# Fitting a minibinder to a Hymenobacter DUF4348 protein

A phenylalanine in a loop, flanked by a lysine and a glycine, was the landmark of this site, offering an aromatic ring right beside a positive charge. It belonged to the target, a DUF4348 domain-containing protein from Hymenobacter, shown here as what may be a single domain. Nobody measured binding; every structure and outcome below is a computed prediction.

Target sequence: MTGTIRLLLTAFLLLSSSIAYCQGVSEPFILQQLLDLPELQQYFHIDLPGRLPLKLLRNSDESQGLQLEKFGRPVLLLTPAQAKQQAVKDYVNIRKIPAHATADTLTYTLAYPIEGALCRARFVRKKAGWIMYDYSLVEQ

Starting minibinder, 89 residues: RRRRPRVRRQDVSPDEALAVLRRFLPDHPALAEAVFARLRALAAARRPAPRNYVEALYRDGGRVRFLFARPRRDERGRPRFVLLPFDYR

Computed backbone of the complex, before any changes:
């Protein structure tokens, strides 16, 4: 894979930090910001066998063109059927909350159920793309 | 429930950062220097990158260490490096 290390830098930086034009206007940029939350990193438990590559649960119609990277590897996209068939338990599940969407704001949740991590994050539309401005993370 | 590694956040000046990185990565000084150089590049960039951090993974004799590191600025605008070392042993 070309440019794996260079691909993905997250910004908890101020709203002016997003420069990747194609990444800044699409859902992949939102998803990558969620995966890159500093407080989330401890939950991935990369010391355990099989936790890499990260697995993201996605329906096949939502996966076109989606390229995410974590820990130097592409994130593996699995449908719910594939995860079940392969007995994968260490998937990340990210969902948009449609009821909270407006023209300028979006709300997403991220769950990493095998470790009990739950995150909720809010994004605001800016010229450079959708930028996270608030989040919470809890362990269940 | 798995006990989380305690993440001891290190928030240091660039002048202090290389020594801290070398202590975390003692058997890989070239990696410590590469992380430091990348952090300095990120801190100096006029156009901040979309992912403004560095990740480094190290495995040695059953030991797994992961470093998440990013630049920030303090309230006076001076550069700082935030280092989040994860030691899984």
């Amino acid at each position: 894979m070309t440019g794996t290390i260079r691909l993905l830098l997250t910004a908890f930086l101020l709203l002016s930090s997003s420069i990747a034009y194609c990444q800044g206007v699409s859902e992949p940029f939102i998803l990558q910001q969620l995966l890159d939350l500093p407080e989330l990193q401890q939950y991935f438990h990369i010391d355990l066998p099989g936790r890499l590559p990260l697995k993201l649960l996605r329906n096949s119609d939502e996966s076109q063109g989606l390229q995410l990277e974590k820990f130097g590897r592409p994130v593996l996209l699995l449908t719910p059927a594939q995860a079940k068939q392969q007995a994968v338990k260490d998937y990340v599940n990210i969902r948009k909350i449609p009821a909270h969407a407006t023209a300028d704001t979006l709300t997403y949740t991220l769950a990493y159920p095998i470790e009990g991590a739950l995150c909720r994050a809010r994004f605001v539309r800016k010229k450079a793309g959708w930028i996270m401005y608030d989040y919470s993370l809890v362990e269940q | 429930r798995r006990r989380r590694p305690r993440v001891r956040r290190q928030d240091v000046s660039p002048d202090e950062a290389l020594a801290v990185l070398r202590r975390f990565l003692p058997d890989h000084p070239a990696l410590a220097e590469a992380v430091f150089a990348r952090l300095r590049a990120l801190a100096a960039a006029r156009r901040p990158a979309p992912r403004n951090y560095v990740e480094a993974l190290y495995r040695d004799g059953g030991r797994v260490r992961f470093l998440f590191a990013r630049p920030r600025r303090d309230e006076r605008g001076r550069p700082r490096f935030v280092l989040l070392p994860f030691d899984y042993r």

That phenylalanine was target F71. The binder laid its strands across it and the nearby target residues D36, P38, Q41 and I46, while an arginine-rich tail reached toward target E115 and E139. Each variant was built on the working design, the best found up to that point, and displaced it only by ranking higher. All replacements were in the binder.

## 1. R8→H + R51→N + R59→E + V64→P

Binder R51 lay against target Q32 and formed a salt bridge with target D36. Binder R59 hydrogen-bonded to the backbone of target I46, V64 rested on target D47, and R8 had no lasting partner.

The variant ranked far lower and could not be placed reliably on the target. Removing three arginines and adding a glutamate may have suited this partly acidic site poorly, though no single replacement could be blamed.

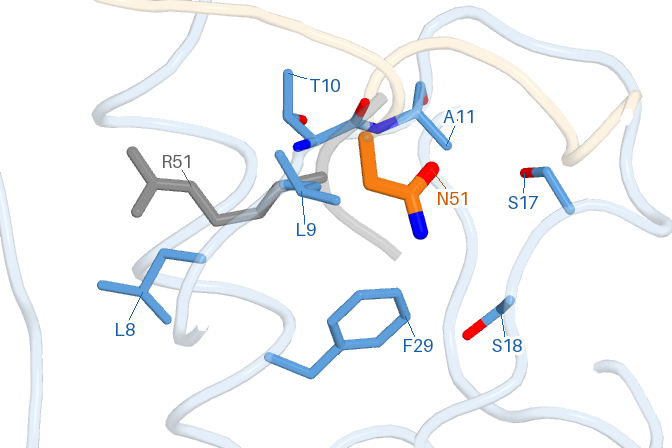
Binder R51→N overlaid on the earlier pose near target S17, S18 and F29, with the old side chain gray, the new one orange and target residues blue. Each close-up shows one of several predicted models, with close polar atoms joined by dashes; the text follows the consensus of the predictions, so the two can differ.

## 2. R6→V + N52→P + Y53→S + V64→P

Binder Y53 leaned on target D36 and hydrogen-bonded to it, and V64 touched target D47. Neither R6 nor N52 consistently reached the target.

This combination was predicted to be strongly beneficial and became the working design. The pose shifted, with S53 keeping the hydrogen bond and P64 staying against target D47. Binder E55 settled onto target K70 and F71, and binder P48 met target A128. A smaller hydroxyl-bearing residue may have let the strand sit closer, but the four replacements shared the credit. V64→P had also appeared in the first variant, so it was no guarantee of improvement.

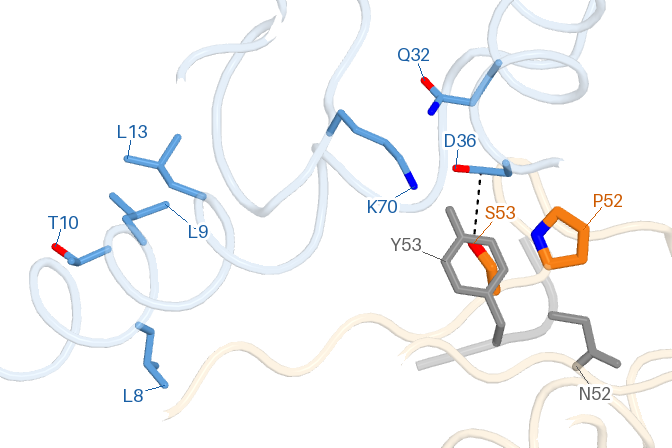
Binder Y53→S and N52→P near target Q32, D36 and K70.

## 3. E55→Y

Binder E55 touched target K70 and F71, forming a salt bridge with the lysine and a hydrogen bond with the phenylalanine's backbone. It also sat close to the like charge of target D36.

Tyrosine was predicted to be strongly deleterious, and no dependable complex emerged. A bulky neutral ring could not supply the salt bridge, which apparently mattered more than any relief from repulsion.

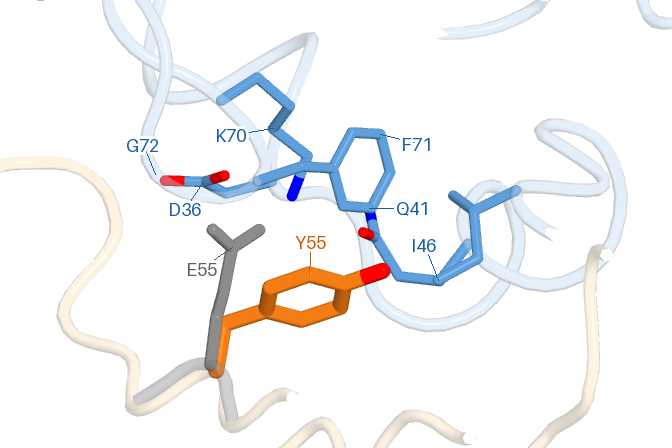
Binder E55→Y overlaid on the earlier pose beside target D36, K70 and F71.

## 4. R51→E + S53→Y + F66→M + P85→A

Binder R51 and S53 both engaged target D36, with the arginine also touching target Q32 and hydrogen-bonding to the backbone of target E69. Binder F66 covered target I46 and F71, while P85 had no regular contact.

The variant ranked far lower, its position on the target uncertain. Placing a glutamate by target D36 plausibly turned attraction into repulsion, although restoring the tyrosine or losing the phenylalanine ring could also have contributed.

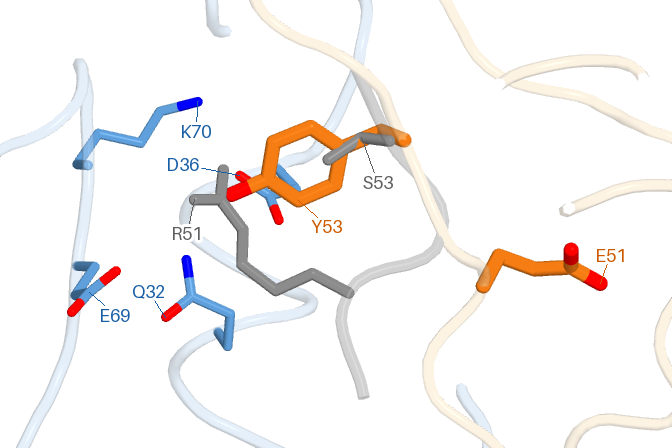
Binder R51→E and S53→Y overlaid on the earlier pose near target Q32, D36, E69 and K70.

## 5. L57→A

Binder L57 nestled against the hydrophobic pair of target I46 and F71.

Trimming it to alanine was predicted to be strongly deleterious. A57 no longer held contact with the target, suggesting that this patch needed a nonpolar side chain long enough to reach it.

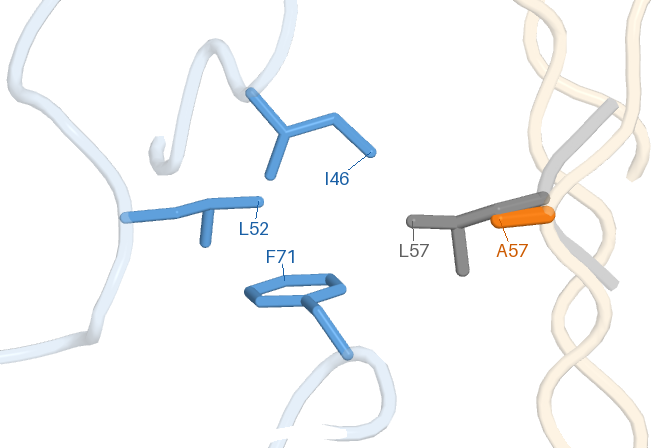
Binder L57→A beside target I46, L52 and F71.

## 6. R2→L + R4→V + R51→I + E55→K

Binder R4 formed salt bridges with target E115 and E139, touched target Y43 and hydrogen-bonded to target H45. Binder R51 paired with target D36 and E55 with target K70, while R2 had no stable partner in this pose.

The set ranked far lower and yielded no trustworthy placement. Hydrophobic residues could not reproduce the arginines' charge pairing, and the new lysine would have faced another lysine. Any of these changes might have been enough.

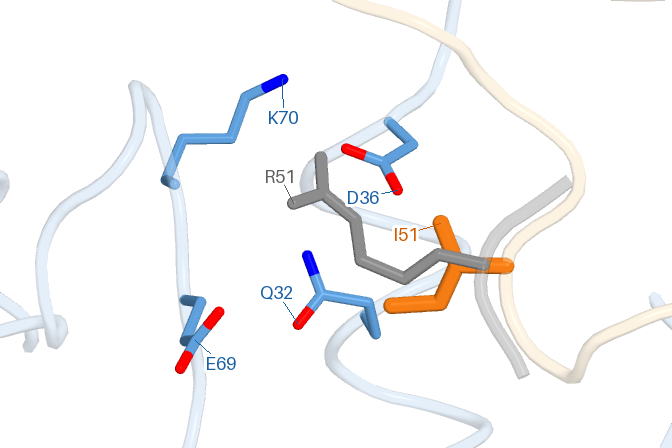
Binder R51→I overlaid on the earlier pose near target Q32, D36, E69 and K70.

## 7. F86→M

The ring of binder F86 lay across target Q41 and Q42.

Methionine was predicted to be neutral, and the working design kept its phenylalanine. The pose moved, and M86 touched only target Q41. A flexible nonpolar chain seemed an adequate substitute for the ring here.

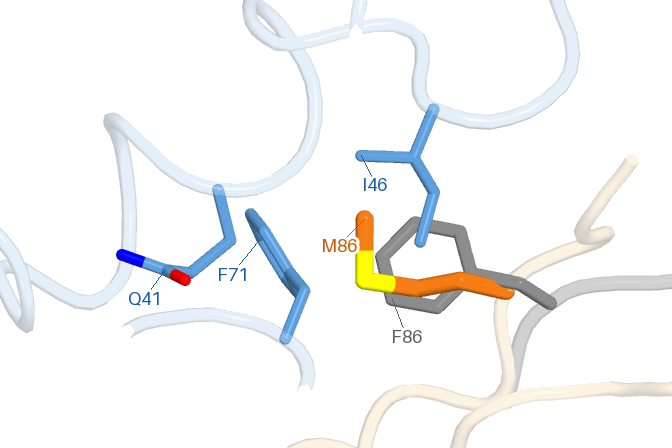
Binder F86→M near target Q41, I46 and F71, with the old binder overlaid on the new pose.

## 8. R4→Y + P5→N + R65→Q + F86→Y

Binder R4 tied the tail to target Y43, H45, E115 and E139. Binder P5 touched target Q42, R65 grazed target I46, and F86 covered target Q41 and Q42.

Together these replacements ranked far lower. Y4 only leaned on target H45, while N5 and Q65 lost touch with the target. Y86 kept the old contacts and added a hydrogen bond to the backbone of target P38. The loss of R4's salt bridges was a likely cost, though it was not tested alone.

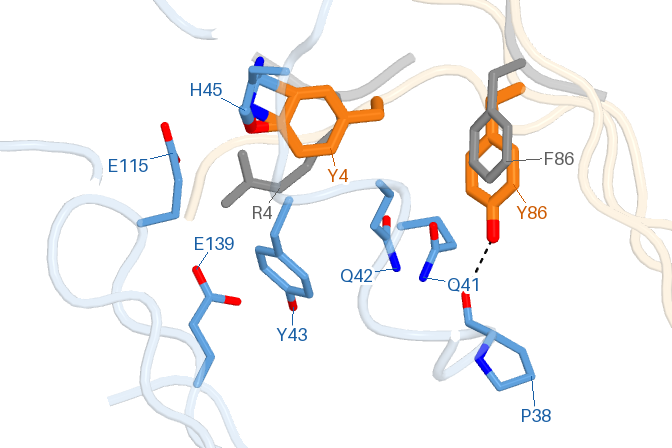
Binder R4→Y and F86→Y among target P38, Q41, Q42, H45, E115 and E139.

## 9. R70→Q

Binder R70 rested against target P38 without forming a salt bridge.

Glutamine was predicted to be beneficial and entered the working design. Q70 kept that contact and added a hydrogen bond to the backbone of target D36, and binder R72 also came to touch target P38. The shorter amide probably fitted the backbone better. The improvement came despite binder R4 losing its hydrogen bond to the backbone of target E115, and binder Y88 leaving target H45.

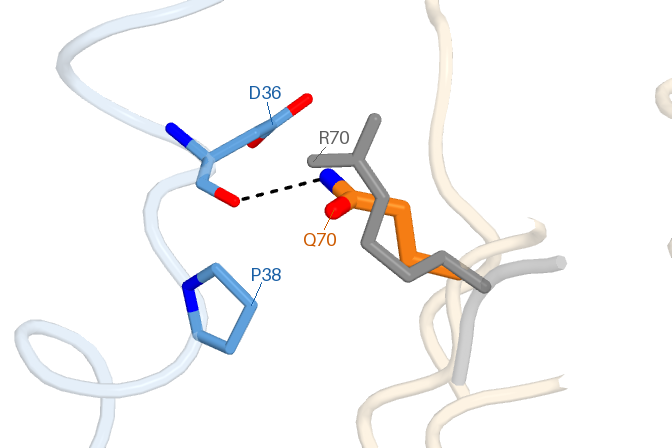
Binder R70→Q beside target D36 and P38.

## 10. L42→I + L57→P + F66→Y

Binder L57 touched target F71, and F66 lay over target I46 and F71. Binder L42, in a helix, made no consistent contact.

This variant ranked lower and was set aside. Y66 preserved the ring's contacts, but P57 fell away from the target, and binder L84 moved from target P38 to Q41. As with alanine, losing the leucine's reach was a plausible cause, and proline also fits poorly within a strand.

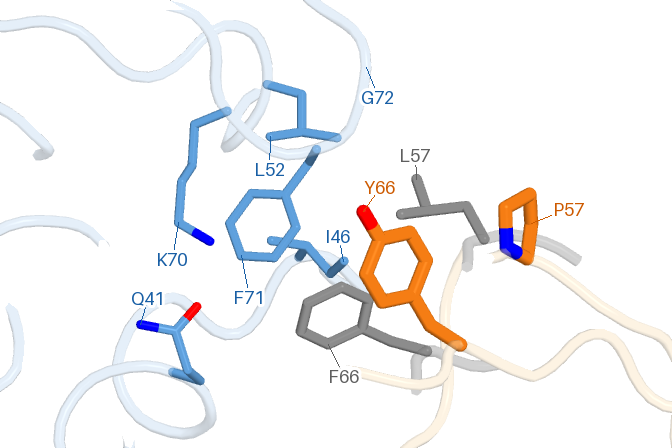
Binder F66→Y and L57→P near target Q41, I46, K70 and F71.

## 11. P5→L + A49→L + R51→S

Binder P5 brushed target Q42 and H45, and A49 brushed target F29. Binder R51 touched target Q32, paired with target D36 and hydrogen-bonded to the backbone of target E69.

The trio was predicted to be strongly deleterious. In a shifted pose, both leucines made only glancing contact, and S51 touched target Q33 in place of the arginine's partners. Serine presumably lacked both the length and the charge for that job. Every variant that removed binder R51 had fallen sharply, although each carried other replacements too.

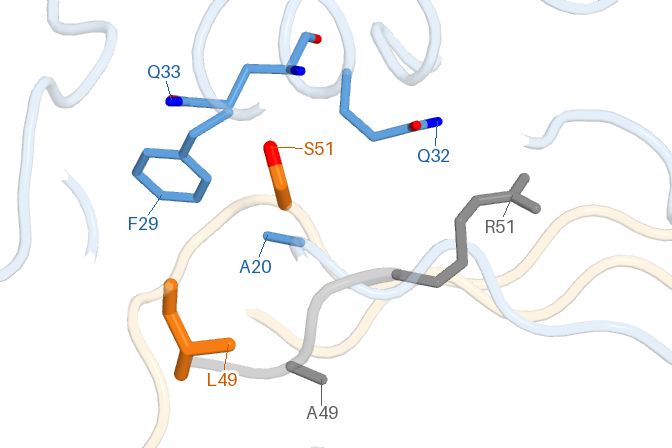
Binder R51→S and A49→L near target F29, Q32 and Q33, with the old binder overlaid on the new pose.

## 12. P52→R + R72→M + F86→Y

Binder P52 skimmed target Q32 and D36, R72 touched target P38, and F86 lay on target Q41 and Q42.

The result ranked lower than the working design. Neither R52 nor M72 stayed in contact, while Y86 again hydrogen-bonded to the backbone of target P38. Binder R4 and Y88 regained the contacts lost in variant 9. With gains offsetting losses, the contacts did not clearly explain the decline.

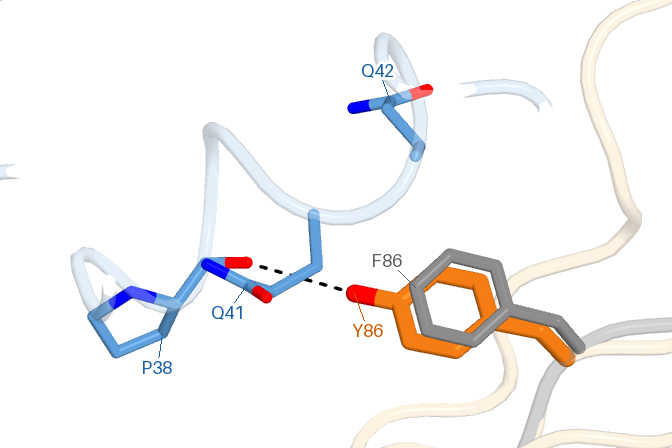
Binder F86→Y beside target P38, Q41 and Q42.

## 13. F66→Y + P71→A + L84→M

Binder F66 covered target I46 and F71, and L84 touched target P38. Binder P71 sat in a strand with no regular target partner.

The variant ranked higher, and all three replacements were carried forward. Y66 kept the hydrophobic contacts and now hydrogen-bonded to target Q41 and K70, while M84 stayed on target P38. Binder R1 and R51 gained salt bridges with target E139 and E69, respectively, though binder E55 no longer lay against target F71 and binder R72 left target P38.

The tyrosine had not made these hydrogen bonds in variant 10, so its value probably depended on its surroundings, including an intact L57. Removing a strand proline may also have helped.

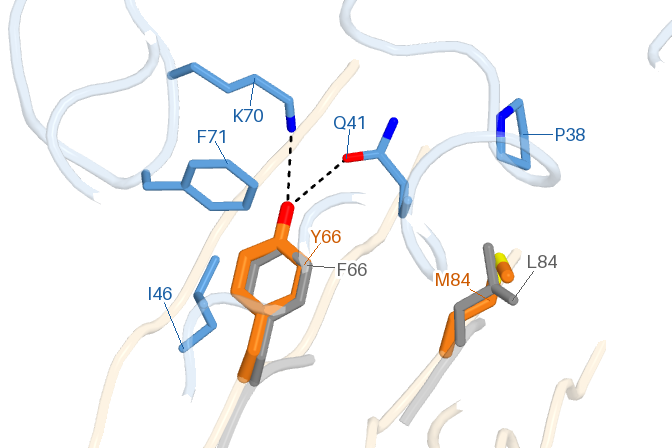
Binder F66→Y and L84→M among target P38, Q41, I46, K70 and F71.

## 14. P5→I + A49→N + Q70→E

Binder P5 touched target Q42, and A49 just reached target F29. Binder Q70 rested on target P38 and hydrogen-bonded to the backbone of target D36.

These replacements were predicted to be strongly deleterious, and the pose shifted. I5 touched target Q42 and H45 and formed a backbone hydrogen bond with the former, but N49 lost contact and E70 only grazed target P38. The hydrogen bonds from binder S53 to target D36 and from binder R4 to target H45 also disappeared. Glutamate lacks glutamine's hydrogen-bond donor and may have been repelled by target D36.

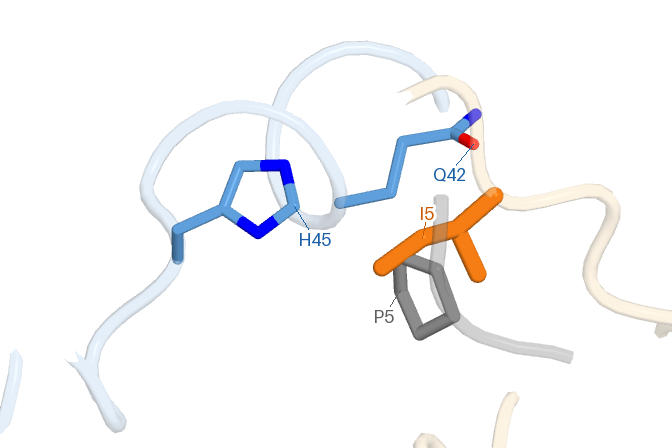
Binder P5→I beside target Q42 and H45, with the old binder overlaid on the new pose.

## 15. E55→K

Binder E55 still paired with target K70 and hydrogen-bonded to the backbone of target F71, with target D36 nearby.

On its own, the charge reversal ranked far lower, and the binder had no reliable predicted position. Lysine might have suited target D36, but alongside the tyrosine result, this pointed to target K70 as the more important partner.

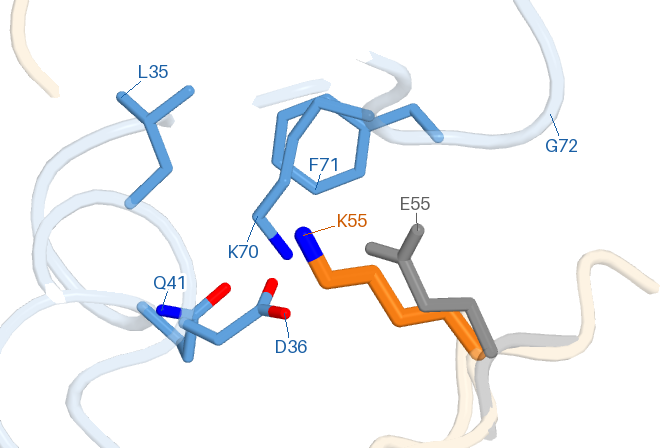
Binder E55→K overlaid on the earlier pose near target D36, K70 and F71.

## 16. Y66→I

Binder Y66 set its ring against target I46 and F71 and hydrogen-bonded to target Q41 and K70.

Isoleucine was predicted to be strongly deleterious. It still touched the hydrophobic pair but could not make the hydrogen bonds, and binder S53 lost its bond to target D36. Nonpolar contact alone seemed insufficient, although the hydroxyl and the flat ring had been removed together.

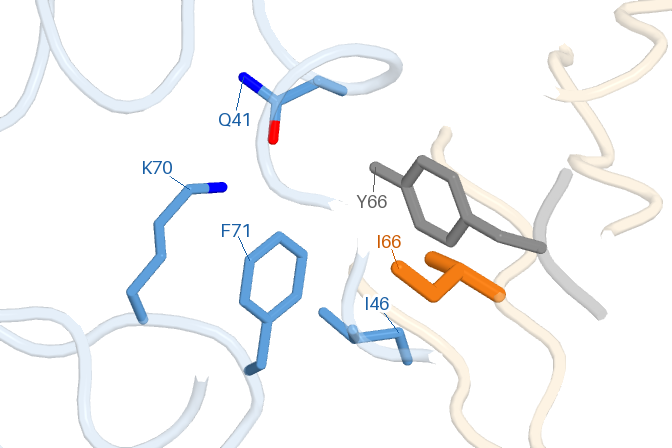
Binder Y66→I among target Q41, I46, K70 and F71.

## 17. R2→V + P50→V + Y66→W

Binder R2 now touched target H45 and L48 and formed a salt bridge with target E115. Binder P50 rested on target F29, and Y66 linked target I46 and F71 with target Q41 and K70.

The variant ranked lower and was not kept. V2 retained contact with target H45 and L48 but lost the salt bridge, and V50 only skimmed target F29. W66 lay against target Q41, I46 and F71 without tyrosine's hydrogen bonds, and binder S53 again lost its bond to target D36. The milder fall than with isoleucine hinted that an aromatic ring was useful in itself, though the accompanying replacements blurred the comparison.

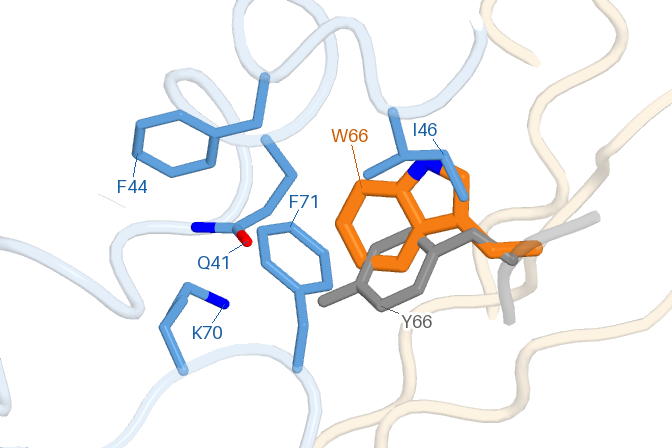
Binder Y66→W among target Q41, F44, I46, K70 and F71.

## What the target wanted

The best design overall was variant 13, which ranked far higher than the start and had a confidently predicted interface. It carried R6→V + N52→P + Y53→S + V64→P + F66→Y + R70→Q + P71→A + L84→M.

Final sequence: RRRRPVVRRQDVSPDEALAVLRRFLPDHPALAEAVFARLRALAAARRPAPRPSVEALYRDGGRPRYLFAQARRDERGRPRFVLMPFDYR

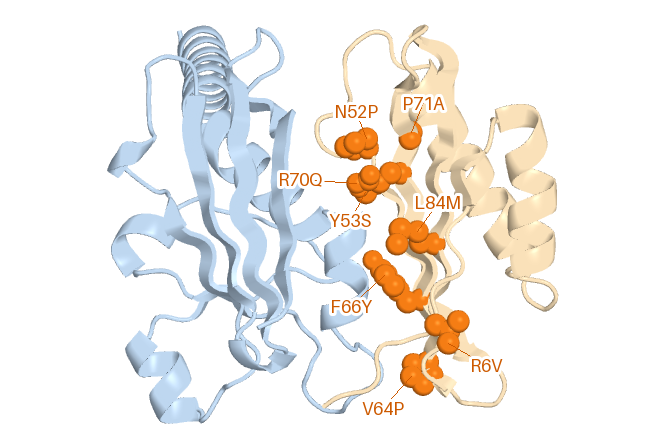
The final complex, with the target pale blue, the binder pale orange and side chains that differ from the start as orange spheres.

The predictions favored a hydrophobic center with well-placed polar partners around it. The clearest evidence came from single replacements in the binder. These supported glutamate at 55 facing target K70, leucine at 57 reaching target F71, and tyrosine at 66 covering target I46 and F71 while bonding to Q41 and K70. They also favored glutamine at 70 against the backbone of target D36, while position 86 accepted either phenylalanine or methionine.

Combined replacements gave less direct support for binder arginines at 4, facing target E115 and E139, and at 51, facing target D36 and E69, and for a small hydroxyl-bearing residue at 53. The predictions argued against stripping those arginines, putting glutamate at binder 51 or 70 near target D36, shortening binder L57, exchanging binder Y66 for an aliphatic residue, or giving up the negative charge at binder 55.